# Fitting a nanobody to a bacterial CARDB domain-containing protein

The surface this nanobody covers on its target, a bacterial CARDB domain-containing protein, is made of β-strands and neighboring loops. It is rich in threonine, which offers a partner both a hydroxyl for hydrogen bonding and a methyl group for packing.

Target sequence: MTTGRLGAVDLSATTNTLVYTVPASTIATVSINVANRNATPIAIRLAHLNGAIGTLGNEDYIEYDFVIPGNETLERTGIVMAATHTIVAYSDTANVSVQVYGWEELT

Starting nanobody: QVQLVESGGGLVQSGDSLRLSCTASGRISSFQVVGWYRQAPGKRRELVADIYRDGATNYADSVKGRFTISRDNTKDTVYLQMNSLKPEDTAVYYCNASGYTDRDVYWGKGTQVTVSS

This is the structural model for those sequences.
Amino acid sequence: MTTGRLGAVDLSATTNTLVYTVPASTIATVSINVANRNATPIAIRLAHLNGAIGTLGNEDYIEYDFVIPGNETLERTGIVMAATHTIVAYSDTANVSVQVYGWEELT
Amino acid sequence: QVQLVESGGGLVQSGDSLRLSCTASGRISSFQVVGWYRQAPGKRRELVADIYRDGATNYADSVKGRFTISRDNTKDTVYLQMNSLKPEDTAVYYCNASGYTDRDVYWGKGTQVTVSS
Repeated sequence: MTTGRLGAVDLSATTNTLVYTVPASTIATVSINVANRNATPIAIRLAHLNGAIGTLGNEDYIEYDFVIPGNETLERTGIVMAATHTIVAYSDTANVSVQVYGWEELT
Repeated sequence: QVQLVESGGGLVQSGDSLRLSCTASGRISSFQVVGWYRQAPGKRRELVADIYRDGATNYADSVKGRFTISRDNTKDTVYLQMNSLKPEDTAVYYCNASGYTDRDVYWGKGTQVTVSS
């Protein structure tokens, strides 16, 4: 059972990036924090997939081109994930930090 | 650029076995996860089984106990042993290899599996 920071990435521009995958035989309850390290606004996408990054579809998005003002953050909480579920993040601009944190429980 | 080539599909009868192979043109061990998906007519593509870099495996509930995924890193090949096949297993089976970004995701063209009653 793991608690705390489960995944973290510094995003490249215009690239969907895997942040976190729930391990086998595990459920997770997580929050996602996105920090815009630019002085100007950026647009981000957050997705919760029931599988690997290659299966990303439109139904997986929980944020799509959401604007974060310069030097501000976005947090989304209460995301419940089953084994092999993933969090995928994207930004139109580099210098964007994404963390997934929370708690894992063996099933 | 990695190419994935599936083989081993075909027409079989209920209760038969088949073994699918997926050979990569690059190092299969460099991906986070490799696996098999299937799509039946009129249905969404679904995960069948996958195997992670550390060797952990996952199976869809509908195939658990009947199908086994395995990997041979020296041949850059992933296998799906399909036992006790049912008509419900009829689908096109696709190999997938997924890295850490959408720039390292590859799909095969698929191989048809048909199980007659």

Residues are numbered sequentially along each chain, not by an antibody scheme. At the start, the binder's third recognition loop, CDR3, pairs backbone to backbone with the target: Tyr100 with target Leu18, and Asp102 with target Asn16. CDR1 and CDR2 meet target Thr21, while framework Tyr37 and Trp107 rest on target Thr55.

All structures and binding outcomes here are computed, not measured. Each design modifies the current lead, initially the starting nanobody.

## 1. D102S

Besides pairing backbones, binder Asp102 packs against target Asn16 and makes further hydrogen bonds to it. The predicted outcome of D102S is a large loss of binding. The variant cannot be placed reliably on the target, so its contacts are unknown. Serine may be too short to replace the carboxylate's bonds, and Asp102 stays.

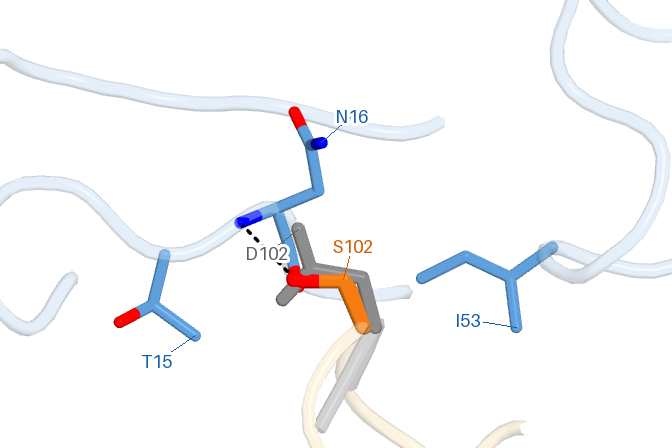
Close-up of D102S, with the old side chain in gray, the new one in orange, and target Thr15, Asn16 and Ile53 in blue. Throughout, dashed lines are the polar contacts of just the one model drawn; a bond that most other predictions lack is treated as absent in the text.

## 2. Q32Y/Y52F

Binder Gln32 in CDR1 hydrogen-bonds to target Thr21, and Tyr52 in CDR2 lies against the same threonine. With Q32Y/Y52F under evaluation, the result is a tighter predicted binder than the current lead.

Tyr32 now rests on target Leu18, and Phe52 on target Thr21 and Thr84. Elsewhere, binder Val33 meets target Ala52, and binder Asp54 and Ala56 engage target Ala24. Better nonpolar packing may seat both loops more closely, although neither edit can be credited alone. Both are carried forward.

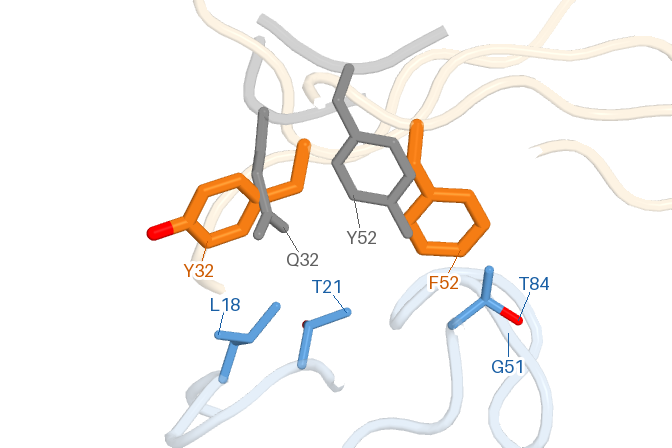
Q32Y/Y52F with target Leu18, Thr21, Gly51 and Thr84.

## 3. V33A

Binder Val33 in CDR1 sits against target Ala52. Once V33A is considered, binding is expected to increase relative to the current lead.

Ala33 only grazes that alanine, but neighboring Tyr32 gains packing with target Ala52 and Ile53, and binder Arg44 forms a salt bridge with target Glu59. Trimming the valine probably lets the aromatic ring approach the target loop. This design becomes the current lead.

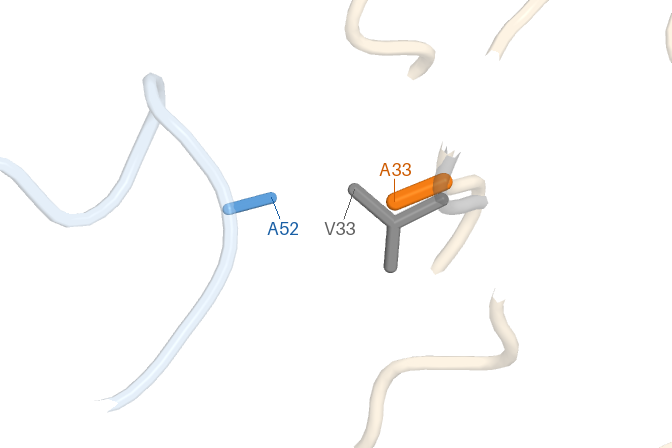
V33A beside target Ala52.

## 4. F52Y/S98Q

Binder Phe52 contacts target Thr21, Gly51, Ala52 and Thr84, while Ser98 in CDR3 only skims target Ala52, Ile53 and Gly54. Set against the current lead, F52Y/S98Q is predicted to be far inferior.

Tyr52 exchanges packing on target Gly51 and Ala52 for a hydrogen bond to the Ala52 backbone. Gln98 lies against target Ala52 and Ile53 and bonds to the Gly54 backbone. The larger side chains may crowd this loop despite the new bonds, but this design cannot apportion the loss. Neither edit is kept.

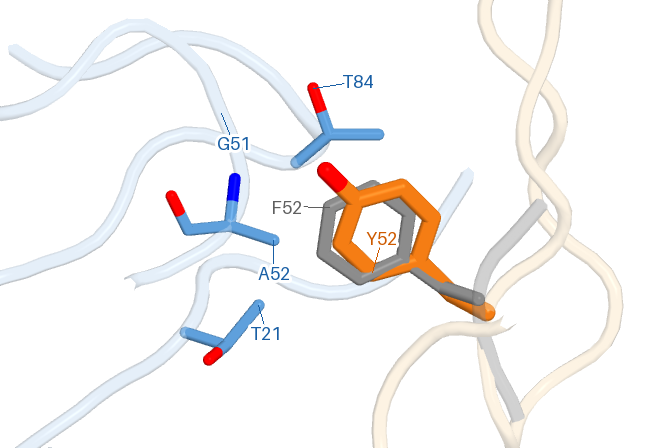
The F52Y edit of this pair, with target Thr21, Gly51, Ala52 and Thr84.

## 5. G99D

Binder Gly99 in CDR3 makes only marginal contact with target Ile53. With G99D, the modelled interaction suffers greatly. Asp99 makes the same faint contact, so the contacts do not explain the result. The loop may need glycine's backbone freedom or tolerate a charge poorly here. Gly99 remains.

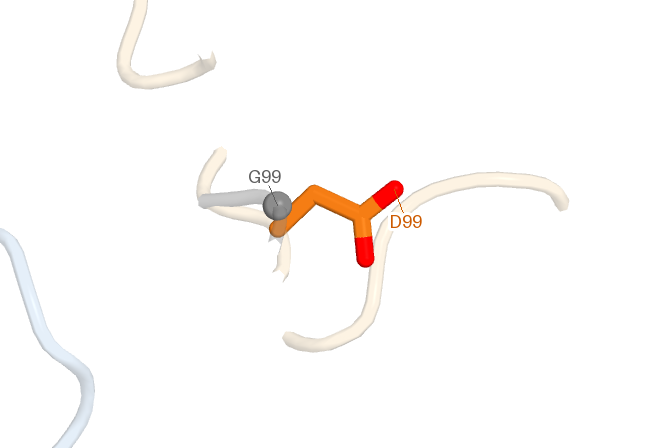
G99D, with no target residue close enough to be drawn.

## 6. F52Y

This edit adds only a hydroxyl to binder Phe52, whose ring lies among target Thr21, Gly51, Ala52 and Thr84. The computed outcome of F52Y is a loss of binding.

Tyr52 again bonds to the backbone of target Ala52 and gives up packing on Gly51 and Ala52. The bond probably fails to repay the cost of stripping water from the hydroxyl and making room for it. The loss is smaller than in design 4, suggesting that S98Q does additional harm there. Phe52 is retained.

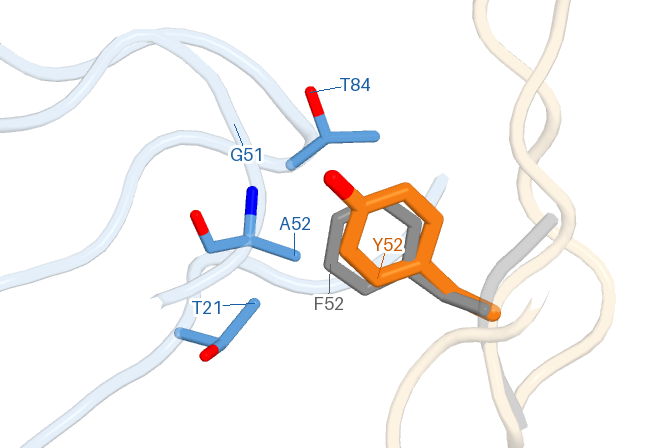
F52Y among target Thr21, Gly51, Ala52 and Thr84.

## 7. F52Y/R103Y

Here the edit at binder Phe52, beside target Thr21 and Thr84, accompanies one at CDR3 Arg103, which hydrogen-bonds to target Thr14 and Thr15 and leans on the latter. Evaluating F52Y/R103Y gives a much looser predicted binder than the current lead.

Tyr52 behaves as before. Tyr103 keeps the packing and a bond to the Thr14 backbone, but loses the bonds to both threonine side chains. Since F52Y alone costs less, R103Y probably adds a penalty, perhaps because a rigid ring fits less well than a flexible chain. Both edits are dropped.

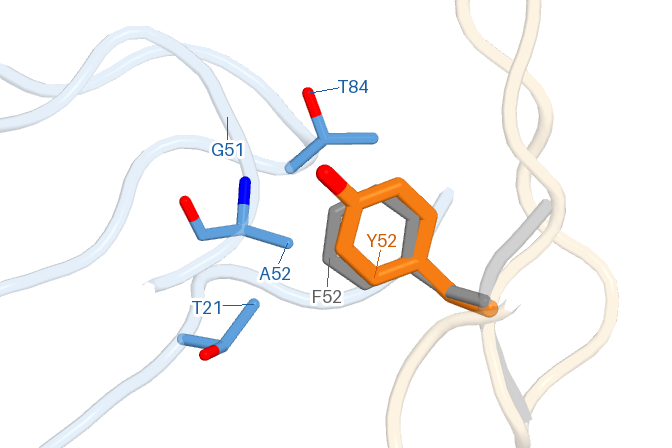
The F52Y edit of this design, near target Thr21, Gly51, Ala52 and Thr84.

## 8. D102E

Binder Asp102, the partner of target Asn16, is lengthened by one methylene. With D102E, binding is expected to stay about level with the current lead. Glu102 preserves the bonds to Asn16 and adds packing on target Thr15. The carboxylate seems to matter more than its exact reach. Without a clear gain, the current lead keeps aspartate.

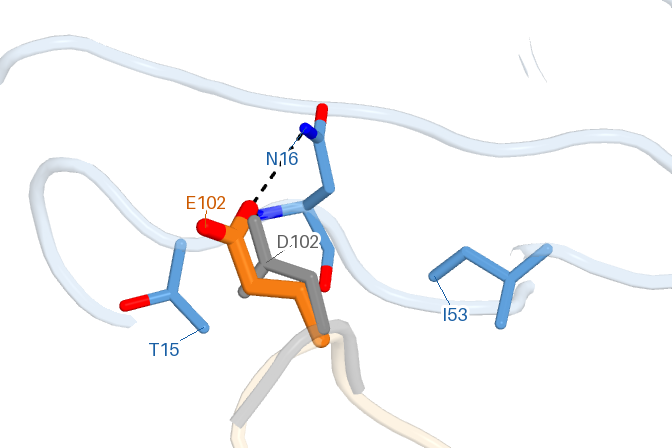
D102E with target Thr15, Asn16 and Ile53.

## 9. N58Y

Binder Asn58 in CDR2 touches target Thr84 and hydrogen-bonds to the backbone of target Asn50. Compared with the current lead, N58Y shows inferior predicted binding.

Tyr58 still touches Thr84 but loses the hydrogen bond. Binder Asp54 also loses its bond to target Ala24, although binder Ser98 gains one to target Gly54. The bulky ring plausibly displaces CDR2, and the edit is discarded.

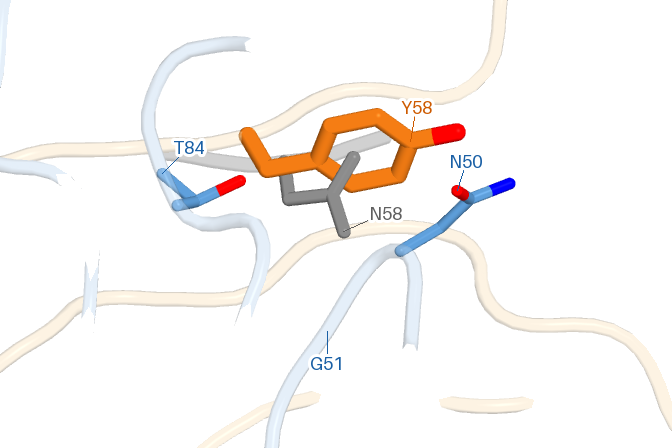
N58Y beside target Asn50, Gly51 and Thr84.

## 10. D102A

This edit removes the carboxylate that binder Asp102 presents to target Asn16. The predicted interaction suffers severely with D102A. Ala102 retains only the bond between the two backbones. Together with the serine and glutamate results, this suggests that backbone pairing needs support from a side chain able to hold Asn16. Asp102 stays.

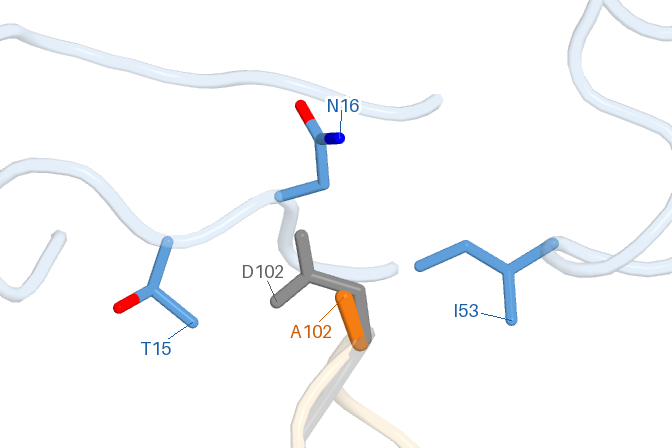
D102A near target Thr15, Asn16 and Ile53.

## 11. D54F

Binder Asp54 in CDR2 hydrogen-bonds to the backbone of target Ala24. The outcome of D54F is a large predicted loss of binding. Phe54 finds no lasting contact, and a new bond from binder Ser98 to target Gly54 does not compensate. A phenyl ring cannot replace the carboxylate as a partner for the backbone, so CDR2 probably loses an anchor. The current lead stands.

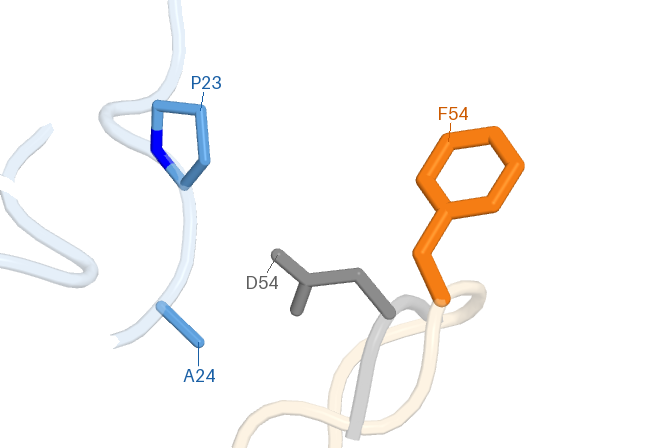
D54F with target Pro23 and Ala24.

## 12. A56L

Binder Ala56, also in CDR2, rests against target Ala24. When A56L is evaluated, the modelled binder is much looser than the current lead.

Leu56 reaches target Pro23 as well as Ala24, but binder Asp54 and Asn58 lose their bonds to the target backbone at Ala24 and Asn50, respectively. Leucine likely acts as a wedge, gaining contact for itself while holding its neighbors away. Ala56 is kept.

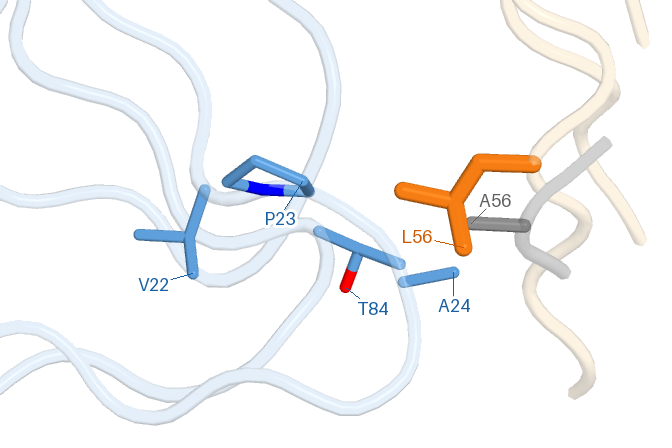
A56L beside target Val22, Pro23, Ala24 and Thr84.

## 13. S98N

Binder Ser98 lies just within reach of target Ala52, Ile53 and Gly54. Once S98N is introduced, binding is expected to increase over the current lead.

Asn98 packs against Ala52 and Ile53 and hydrogen-bonds to the Gly54 backbone, although the links from binder Arg44 to target Glu59 and binder Asn58 to target Asn50 disappear. Glutamine makes the same kinds of contact in design 4, so the shorter amide may fill the gap with less strain. S98N joins the current lead.

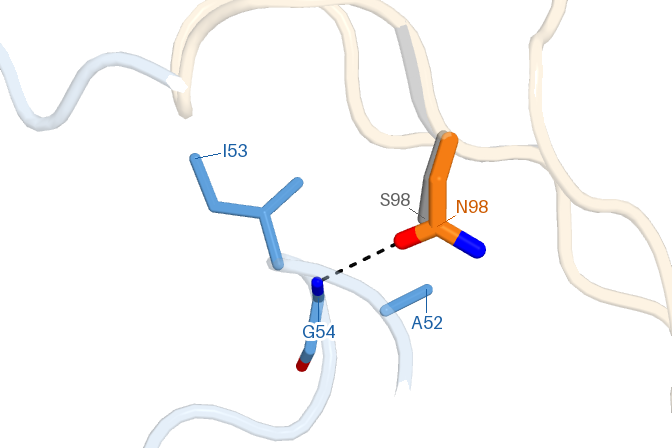
S98N with target Ala52, Ile53 and Gly54.

## 14. D102F

An aromatic ring replaces the binder carboxylate that holds target Asn16. Set against the current lead, D102F is far inferior in computed binding. Phe102 keeps the backbone pairing and lies against target Asn16 and Ile53, but the other hydrogen bonds vanish. Nonpolar contact apparently cannot substitute for them, and the edit is rejected.

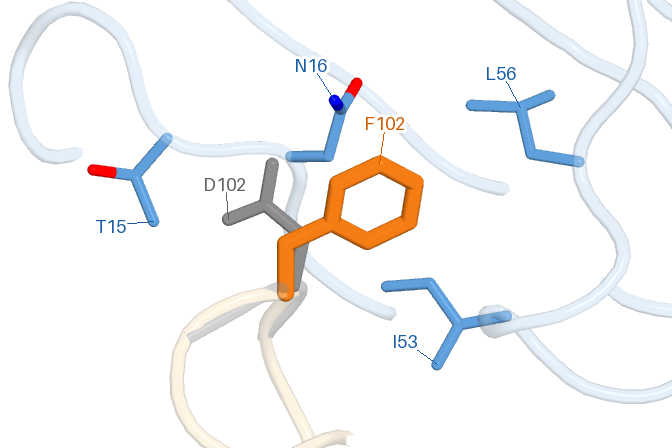
D102F near target Thr15, Asn16, Ile53 and Leu56.

## 15. N98D

Binder Asn98 contacts target Ala52 and Ile53 and bonds to the Gly54 backbone. With N98D, the interaction is predicted to suffer.

Asp98 keeps these contacts, and binder Phe52 even regains packing on target Gly51 and Ala52, so contacts alone do not explain the loss. Because the two side chains are nearly the same shape, the likely cost is placing a charge against an uncharged stretch of loop. Asn98 remains.

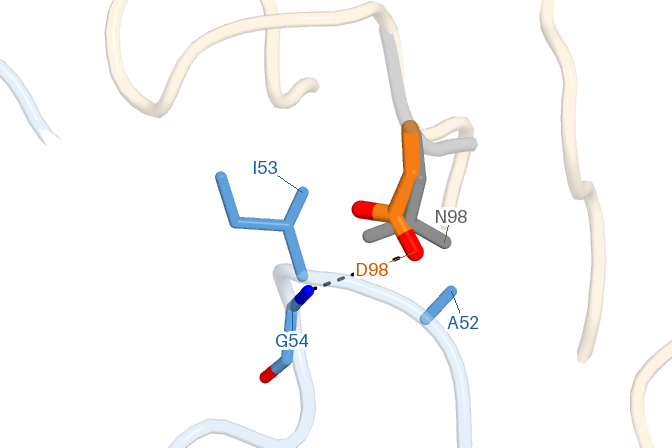
N98D beside target Ala52, Ile53 and Gly54.

## 16. Y32F/D102E

Binder Tyr32 lies against target Leu18, Ala52 and Ile53 and hydrogen-bonds to the Ile53 backbone, while Asp102 holds target Asn16. The modelled outcome of Y32F/D102E is a large loss of binding.

Phe32 leaves the target loop and touches Leu18 and Thr21, and binder Asn58 trades a bond to target Thr84 for one to target Asn50. Glu102 preserves the Asn16 bonds. Since D102E is roughly neutral in design 8, the missing tyrosine hydroxyl is the likelier cause, though Y32F is not tested alone. Neither edit is adopted.

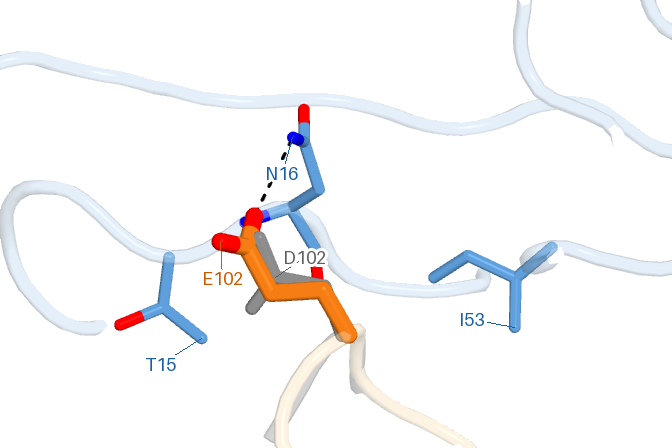
The D102E edit of this pair, with target Thr15, Asn16 and Ile53.

## 17. R103M

In the current lead, binder Arg103 hydrogen-bonds to target Thr15. On evaluation, R103M is predicted to bind about as tightly. Met103 only brushes Thr15, and binder Thr101 loses its packing on target Thr17. Arginine's charge and bond therefore seem dispensable, which fits the idea that tyrosine's difficulty in design 7 is its shape. The current lead is unchanged.

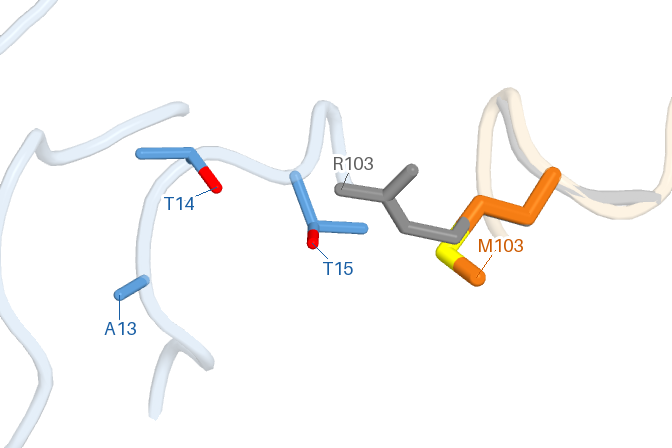
R103M near target Ala13, Thr14 and Thr15.

## 18. D54L

Binder Asp54, bonded to the backbone of target Ala24, gives way to a similarly branched but nonpolar residue. The computed interaction suffers greatly with D54L. Leu54, like Phe54, makes no stable contact with the target. Two different nonpolar shapes give the same result, pointing to the lost polar group as the cause. Asp54 is retained.

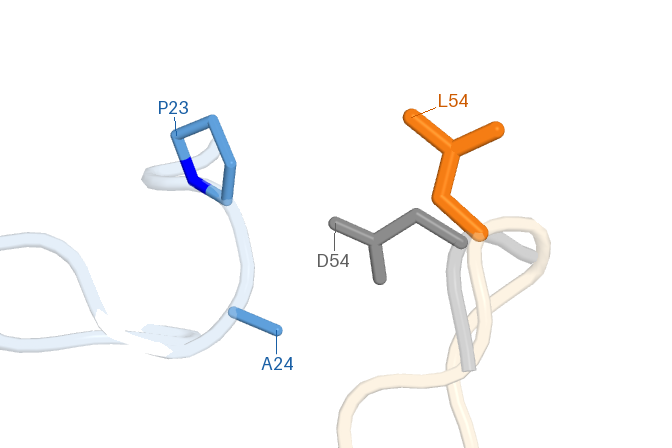
D54L with target Pro23 and Ala24.

## The final design

The best design is design 13, which carries Q32Y/V33A/Y52F/S98N. It has a confidently modelled interface and is predicted to bind far better than the starting nanobody.

Final sequence: QVQLVESGGGLVQSGDSLRLSCTASGRISSFYAVGWYRQAPGKRRELVADIFRDGATNYADSVKGRFTISRDNTKDTVYLQMNSLKPEDTAVYYCNANGYTDRDVYWGKGTQVTVSS

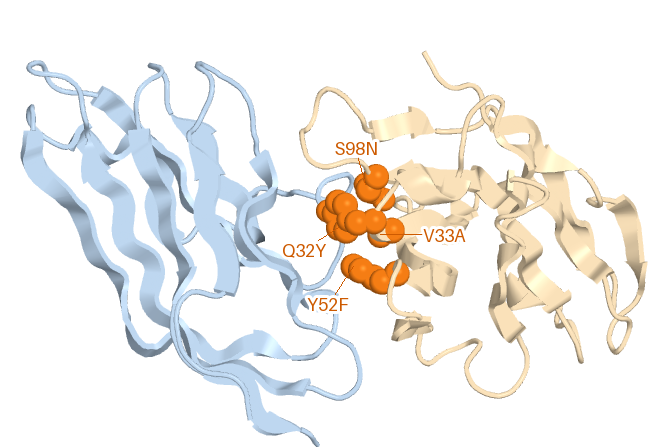
The whole final complex, with the target in pale blue, the binder in pale orange, and the side chains that differ from the start as orange spheres.

## What this target wants from a binder

Along target residues 15 to 18, the predictions favor CDR3 backbone pairing through binder Tyr100 and Asp102, reinforced by a carboxylate at 102. Glutamate also serves there, whereas serine, alanine and phenylalanine do not. Binder position 103 accepts flexible arginine or methionine, but probably not tyrosine.

At the target loop spanning Ala52 to Thr55, they favor neutral side chains that both pack and hydrogen-bond to the backbone: binder Tyr32 and Asn98. These are best accompanied by a small Ala33 and by Gly99, with Tyr37 and Val105 supplying further packing. Aspartate at 98 or 99 is disfavored, as is, probably, the longer glutamine at 98.

Around target Thr21, Ala24 and Thr84, they favor a CDR2 with phenylalanine at 52, aspartate at 54, alanine at 56 and asparagine at 58. The edits to avoid are a hydroxyl on ring 52, a nonpolar residue at 54, and bulk at 56 or 58, which costs the loop its modelled hydrogen bonds to the target backbone.